Nanobody variants against Kocuria TnpV

The target is the TnpV protein from Kocuria, possibly a single domain of it: MNTYGKTAQQNWMTLAPSAYQQIENPEQHFTMLGQDAMAQVQQLQTQIAGPDPMDEGYLQKVGRLQAAKNQAEEVVRENLLTPPRESWETTEEPEEETDETFQAIQAMHRAALELEDETDRA

The starting nanobody, numbered sequentially rather than by an antibody scheme: QVQLVESGGGLVQAGGSLRLSCAASGFSIPYYPVYWYRQAPGKEREWVAAITGLLGITEYADSVKGRFTISRDNAKNTVYLQMNSLKPEDTAVYYCYVKPGGSYWGQGTQVTVSA

The two are predicted to dock like this:
């Protein structure tokens, strides 16, 4: 089980114990979830980073790739490694949140547009 | 512009089956968990099932495990909830839910199970 899977398992045990109890094989479940999370981090990192900008130096590339990975991990942590809320009150409306997941999705969309602009300028 | 549209609800006798659909737009289903919730009159909206990730990992609430099956068709960007062996206590409005950068709910579809 990788670090993503271990993190998820801890999150279910703490935040969603009832849902955790319904998982027949927790080790297999979180091993699979951790593998999925790792694959999504790699795909999302590639999407956020995009093609190399013209005239980018070595240290600039390392920083861009690390920032893309950090952002991908924040998105994946919120989406895959956090259990669903068990219930919502009858009169409670879900808040529209500007949380890390929402900001990361917006940044991913913005980065795709910026890559198109950079390509045009190149 | 995340949008979720549920369909397939209706009136069915106990022991019967229904298949709910959640058509999604504004995101790709394999990258984001999709959840089914339900709300019975006078009760809180409660989690029912989830399908998560590229591998399609599924989870179920105890009350529906073994009777309900969540699945998806990535080409149609649609999630399904197959509901078998329905009971009167399954009567509720069923919602699909996704949380990429916020909380997005569908409009809900009514399921009514008569004794």
């Amino acid at each position: 089980m990788n670090t993503y899977g271990k993190t998820a398992q801890q999150n279910w045990m703490t935040l969603a114990p009832s849902a955790y109890q319904q998982i027949e094989n927790p080790e297999q479940h979180f091993t699979m979830l951790g593998q999925d999370a790792m694959a999504q981090v790699q795909q999302l990192q590639t999407q956020i980073a995009g093609p190399d900008p013209m005239d980018e130096g070595y240290l600039q590339k390392v920083g861009r790739l690390q920032a893309a990975k950090n952002q991908a991990e924040e998105v994946v942590r919120e989406n895959l490694l956090t259990p669903p809320r068990e219930s919502w009150e009858t009169t409670e409306e879900p808040e529209e949140e500007t949380d890390e997941t929402f900001q990361a999705i917006q940044a991913m969309h913005r980065a795709a547009l910026e890559l198109e602009d950079e390509t045009d300028r190149a | 512009q995340v949008q979720l549209v549920e369909s397939g609800g209706g009136l069915v006798q106990a022991g019967g089956s229904l298949r709910l659909s959640c058509a999604a737009s504004g995101f790709s289903i394999p990258y984001y968990p999709v959840y089914w919730y339900r709300q019975a009159p006078g009760k809180e909206r409660e989690w029912v099932a989830a399908i998560t990730g590229l591998l399609g990992i599924t989870e179920y609430a105890d009350s529906v495990k073994g009777r309900f099956t969540i699945s998806r068709d990535n080409a149609k960007n649609t999630v399904y909830l197959q509901m078998n062996s329905l009971k009167p206590e399954d009567t509720a409005v069923y919602y699909c839910y996704v949380k990429p950068g916020g909380s997005y709910w569908g409009q809900g579809t009514q399921v009514t199970v008569s004794a």

All structures and binding effects described here are computed predictions, not laboratory measurements.

1. Gly53→Tyr/Leu54→Ile/Tyr104→Met is predicted to bind far more weakly than the starting design, which remains the incumbent. In CDR2, Gly53 lies close to target Asp36, Gln40 and Leu80, and Leu54 rests against Gln40; CDR3's Tyr104 grazes target Phe102. The variant has no reliable placement. Tyrosine may overcrowd position 53, but no substitution is isolated.

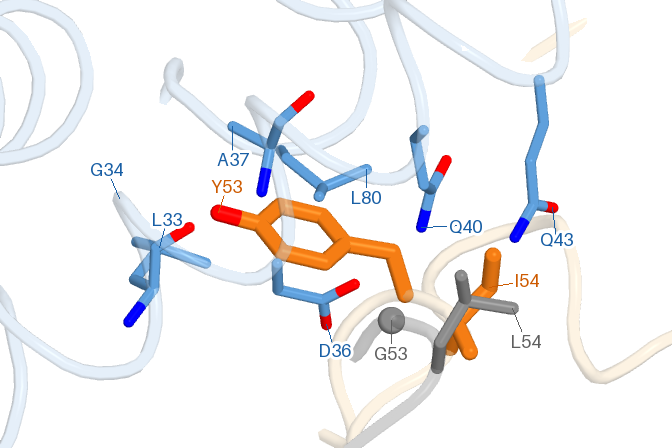
Gly53→Tyr/Leu54→Ile overlaid on the earlier pose near target Asp36, Gln40 and Leu80, with old side chains gray, new ones orange and target residues blue. In every panel, a dashed line is a polar contact in that particular model; the text follows the consensus of the predictions, so the two can differ.

2. Glu59→Leu also gives much weaker predicted binding. This CDR2 glutamate hydrogen-bonds to target Trp12 and lies against His29. Leucine cannot make that bond, which may explain why no dependable complex emerges.

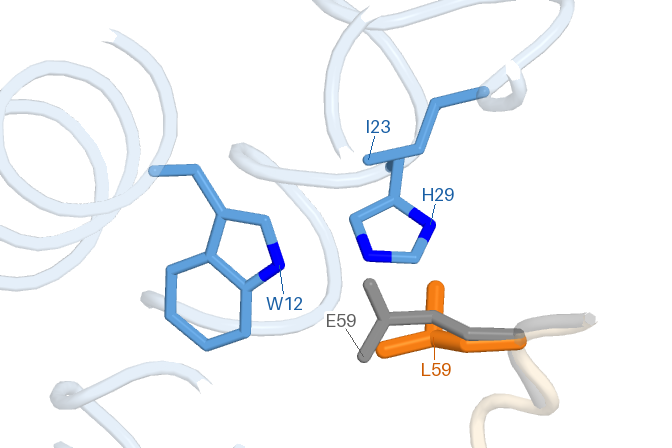
Glu59→Leu overlaid on the earlier pose beside target Trp12, Ile23 and His29.

3. With Gly101→Asn, the nanobody is predicted to bind more tightly, and this variant becomes the incumbent. The CDR3 glycine only brushed target Asp99 and Phe102, whereas asparagine settles against Glu97 and Phe102, probably filling unused space. Binder Tyr32, Tyr37 and Asp62 also gain hydrogen bonds, to target Gln106, Trp88 and Gln22 respectively.

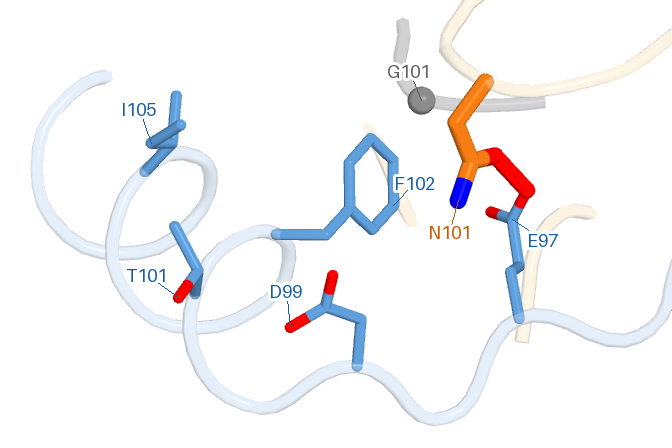
Gly101→Asn with target Glu97, Asp99 and Phe102.

4. Pro30→Ser/Pro100→Ala/Asn101→Gly is expected to bind much more weakly. CDR1's Pro30 lay against target Leu113, and both CDR3 residues against target Phe102; their replacements make only glancing contacts. Undoing the asparagine gain plausibly contributes, though the individual effects cannot be separated.

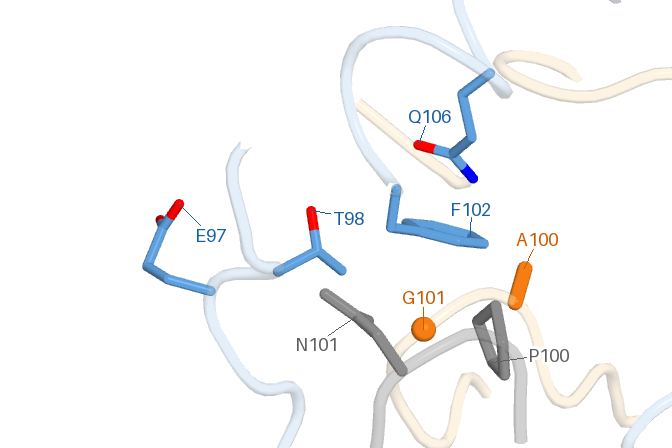
Pro100→Ala/Asn101→Gly near target Glu97, Phe102 and Gln106.

5. For Ser28→Thr/Pro33→Gln/Asn101→Gly, modelled binding is again far weaker. In CDR1, Ser28 skimmed the target helix around His109, and Pro33 rested on target Asn79. No trustworthy pose remains to inspect. Removal of Asn101 is shared with the previous variant, making it a suspect.

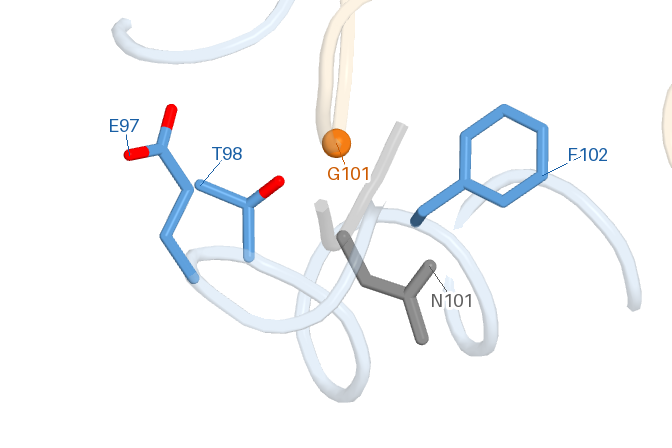
Asn101→Gly beside target Glu97, Thr98 and Phe102.

6. Ser28→Lys on its own is predicted to bind far more weakly. Serine sat lightly by target Gln106, His109, Arg110 and Leu113, but lysine finds no stable partner. The pose shifts, separating binder Pro30 from target Leu113 and binder Tyr31 from target Gln40. A long, positive side chain may be unwelcome near Arg110.

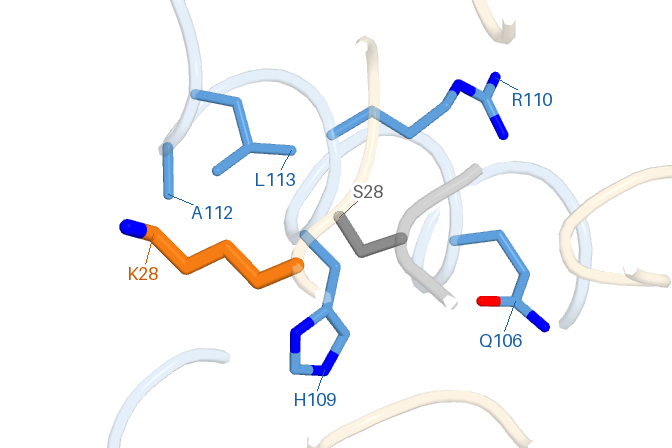
Ser28→Lys with target His109, Arg110 and Leu113.

7. Much weaker binding is computed for Phe27→His/Tyr35→Gly/Tyr97→Gly. CDR1's Phe27 hardly reached target Gln106, but Tyr35 (CDR1) and Tyr97 (CDR3) lay against target Pro84 and Trp88, respectively. The variant cannot be placed with confidence. Replacing both tyrosines with glycine probably strips away useful surface and may destabilize the nanobody itself.

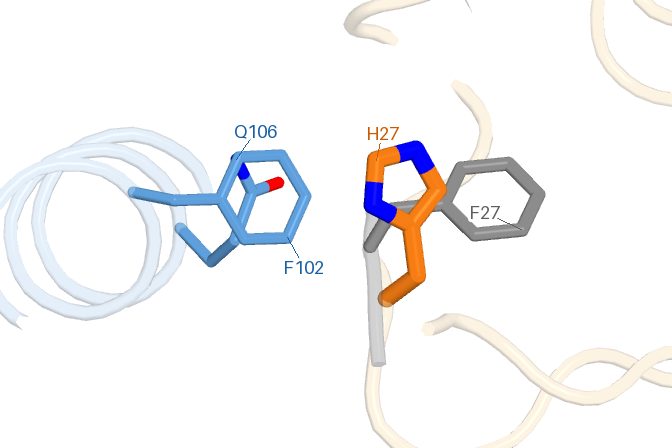
Phe27→His overlaid on the earlier pose near target Phe102 and Gln106.

8. Ser28→Thr/Tyr31→Gly/Ser103→Asp is predicted to bind far more weakly. CDR1's Tyr31 spanned target Gln40, His109 and Leu113, while glycine offers only a backbone hydrogen bond to Gln40. Thr28 makes no lasting contact, and CDR3's Asp103, like the serine, merely grazes target Trp88. The missing ring is a likely, though unisolated, cause.

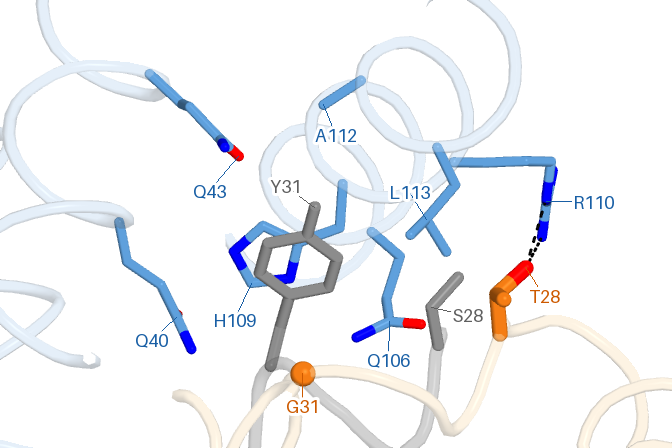
Ser28→Thr/Tyr31→Gly near target Gln40, His109 and Leu113.

9. Ser28→Thr/Pro33→Gln/Pro100→Ala is predicted to bind more tightly and takes over as incumbent. Where Pro33 simply touched target Asn79, glutamine reaches Trp12 and Leu80 and hydrogen-bonds to the backbone of Asn79 and Thr82; its amide suits such exposed backbone groups. Thr28 now contacts target His109 and Leu113, and Ala100 stays against target Phe102. Together they appear to outweigh binder Tyr37's lost contacts with target Arg85 and Trp88. Variant 5 shared the first two substitutions, which strengthens the case for keeping Asn101, although position 100 also differs.

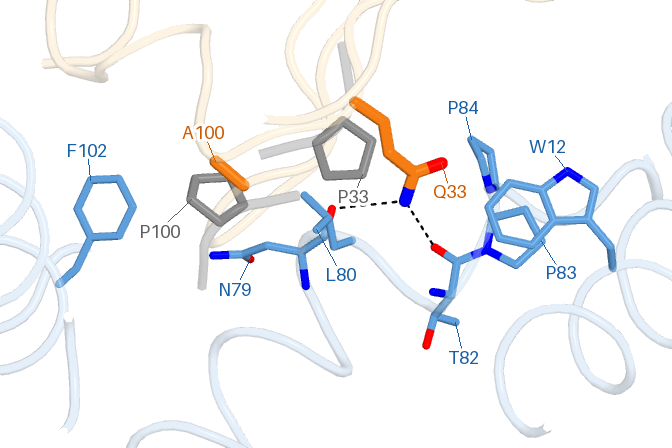
Pro33→Gln/Pro100→Ala with target Trp12, Asn79, Leu80, Thr82 and Phe102.

10. Tighter binding is also predicted for Pro30→Ser/Thr52→Ile/Tyr97→Met, the new incumbent. The local contacts do not explain it: position 30 still skims target Gln40, Met97 keeps tyrosine's contact with target Pro84, and CDR2's Ile52 trades contact with target Leu80 for several light touches. The benefit may be indirect, since binder Tyr31 and Asn101 gain backbone hydrogen bonds with target Gln40 and Asn79, and binder Tyr32 bonds to target His109.

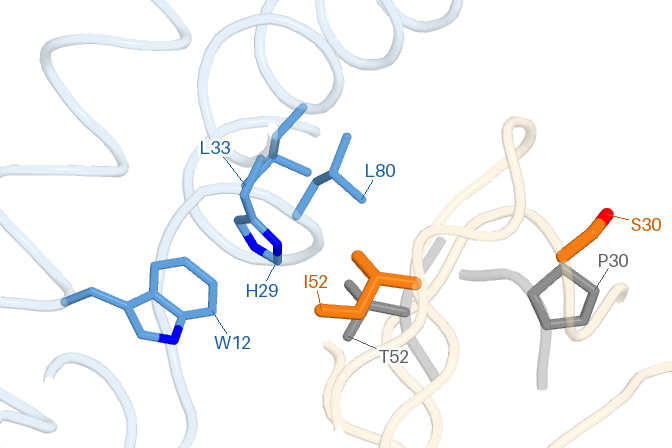
Pro30→Ser/Thr52→Ile with target Trp12, His29, Leu33 and Leu80.

11. Tyr32→Ser/Glu59→Trp/Tyr104→Asn is modelled as binding far more weakly. Ser32 in CDR1 gives up tyrosine's hold on target Asn79 and His109, Asn104 loses target Phe102, and the pose moves. Trp59 touches target Trp12, Ile23 and His29 but lacks glutamate's hydrogen bond to His29. Any of these losses could matter.

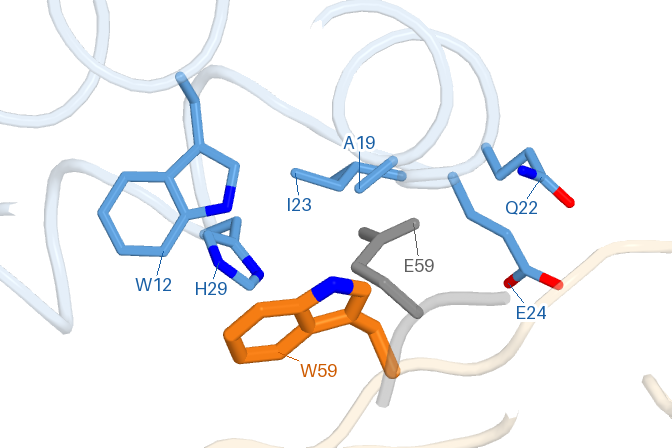
Glu59→Trp among target Trp12, Ile23 and His29.

12. The single substitution Gly53→Thr sharply weakens predicted binding, and no credible pose is found. Glycine may be needed because target Asp36, Gln40 and Leu80 leave little room, or because CDR2 needs its backbone flexibility. Either would fit variant 1.

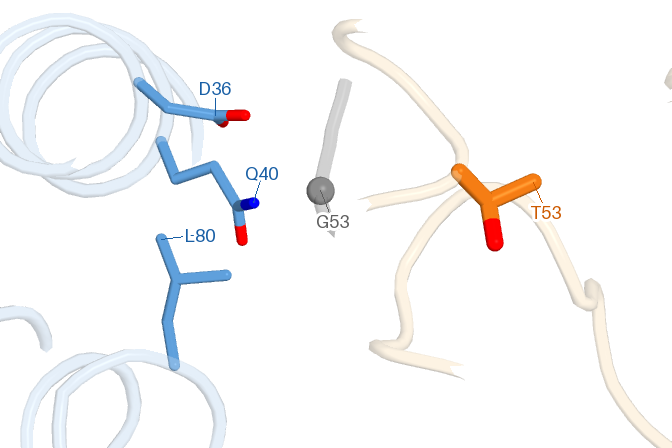
Gly53→Thr overlaid on the earlier pose beside target Asp36, Gln40 and Leu80.

13. Ser103→Gln is predicted to bind about as tightly as the incumbent, which stays. Serine just brushed target Glu97, while glutamine meets target Pro84 and hydrogen-bonds to the Arg85 backbone. These added contacts bring no clear gain, perhaps because ordering and dehydrating a flexible polar side chain offsets them.

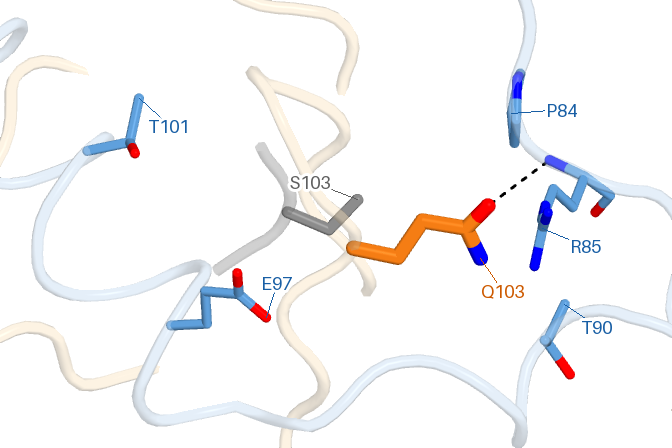
Ser103→Gln near target Pro84, Arg85 and Glu97.

14. With Tyr31→His/Thr52's successor Ile52→Arg/Gly102→Arg, predicted binding is far weaker, and the placement is unreliable. Histidine may fall short of tyrosine's hydrogen bond to target Gln43. Arg52 puts a charge where isoleucine sat near target Trp12, Leu33 and Leu80, a largely hydrophobic patch. CDR3's Gly102 had no consistent target contact. The cause remains unresolved.

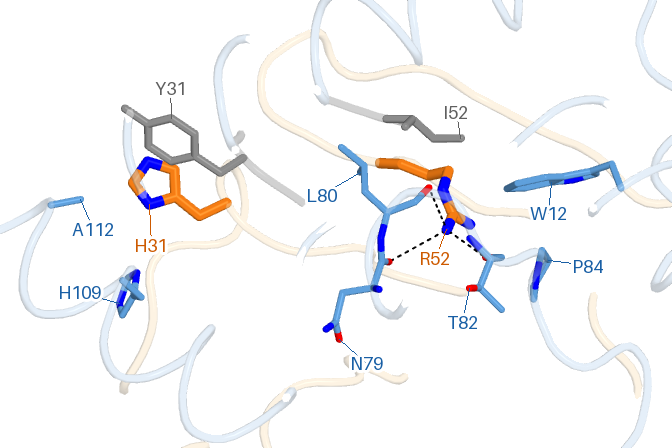
Tyr31→His/Ile52→Arg with target Trp12, Leu80 and His109.

15. Leu54→Tyr is expected to bind more weakly. Tyrosine keeps the backbone hydrogen bond to target Asp36 but loses leucine's contact with Gln40, and binder Tyr31 loses its hydrogen bonds to target Gln40 and Gln43. The larger ring seems to disturb this corner more than binder Thr28's new bonds to target Gln106 and Arg110 can repay.

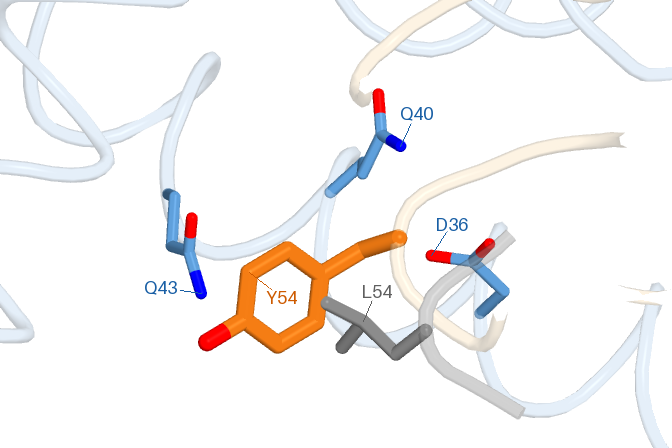
Leu54→Tyr beside target Asp36, Gln40 and Gln43.

16. Gly53→Ala/Asn101→Ser/Ser103→Asp is predicted to bind much more weakly, without a dependable pose. Alanine again adds a side chain at position 53, serine may disturb Asn101's backbone hydrogen bond with target Asn79, and aspartate brings negative charge near target Glu97. All three are plausible culprits.

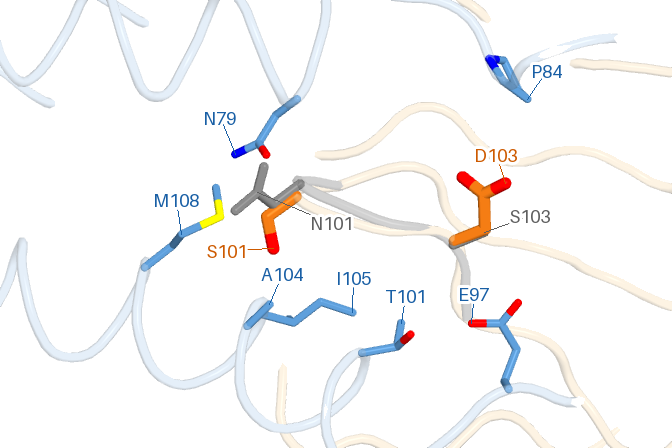
Asn101→Ser/Ser103→Asp overlaid on the earlier pose near target Asn79, Pro84 and Glu97.

The best design overall is variant 10, carrying Ser28→Thr/Pro30→Ser/Pro33→Gln/Thr52→Ile/Tyr97→Met/Pro100→Ala/Gly101→Asn. Its interface is confidently modelled, and it is predicted to bind far more tightly than the starting nanobody.

Its sequence is: QVQLVESGGGLVQAGGSLRLSCAASGFTISYYQVYWYRQAPGKEREWVAAIIGLLGITEYADSVKGRFTISRDNAKNTVYLQMNSLKPEDTAVYYCMVKANGSYWGQGTQVTVSA

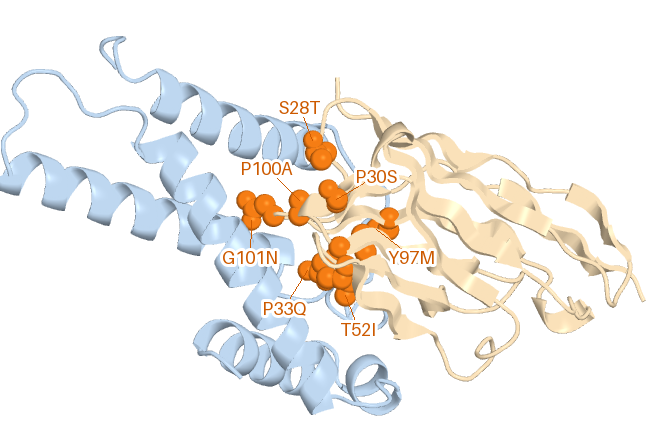
The final complex, with the target pale blue, the binder pale orange and side chains changed from the start as orange spheres.

The predictions favor a binder with tyrosines at 31 and 32, engaging target Gln40, Gln43, Asn79 and His109, and a polar Gln33 reaching the backbone of target Asn79 and Thr82. In CDR2, they favor glycine at 53, aliphatic Leu54, Leu55 and Ile57 along the target helix from His29 to Gln40, and a hydrogen-bonding glutamate at 59. Binder Tyr35 and Met97 cover target Pro84, Tyr104 meets target Phe102, and asparagine is preferred over glycine at 101. Framework Tyr37, Trp47, Asp62 and Lys65 also contact the target but were never varied.

The clearest things to avoid, each predicted to weaken binding on its own, are lysine at 28, threonine at 53, tyrosine at 54 and leucine at 59. Combined substitutions also caution against any side chain at 53 and against shrinking the interface tyrosines to glycine or serine.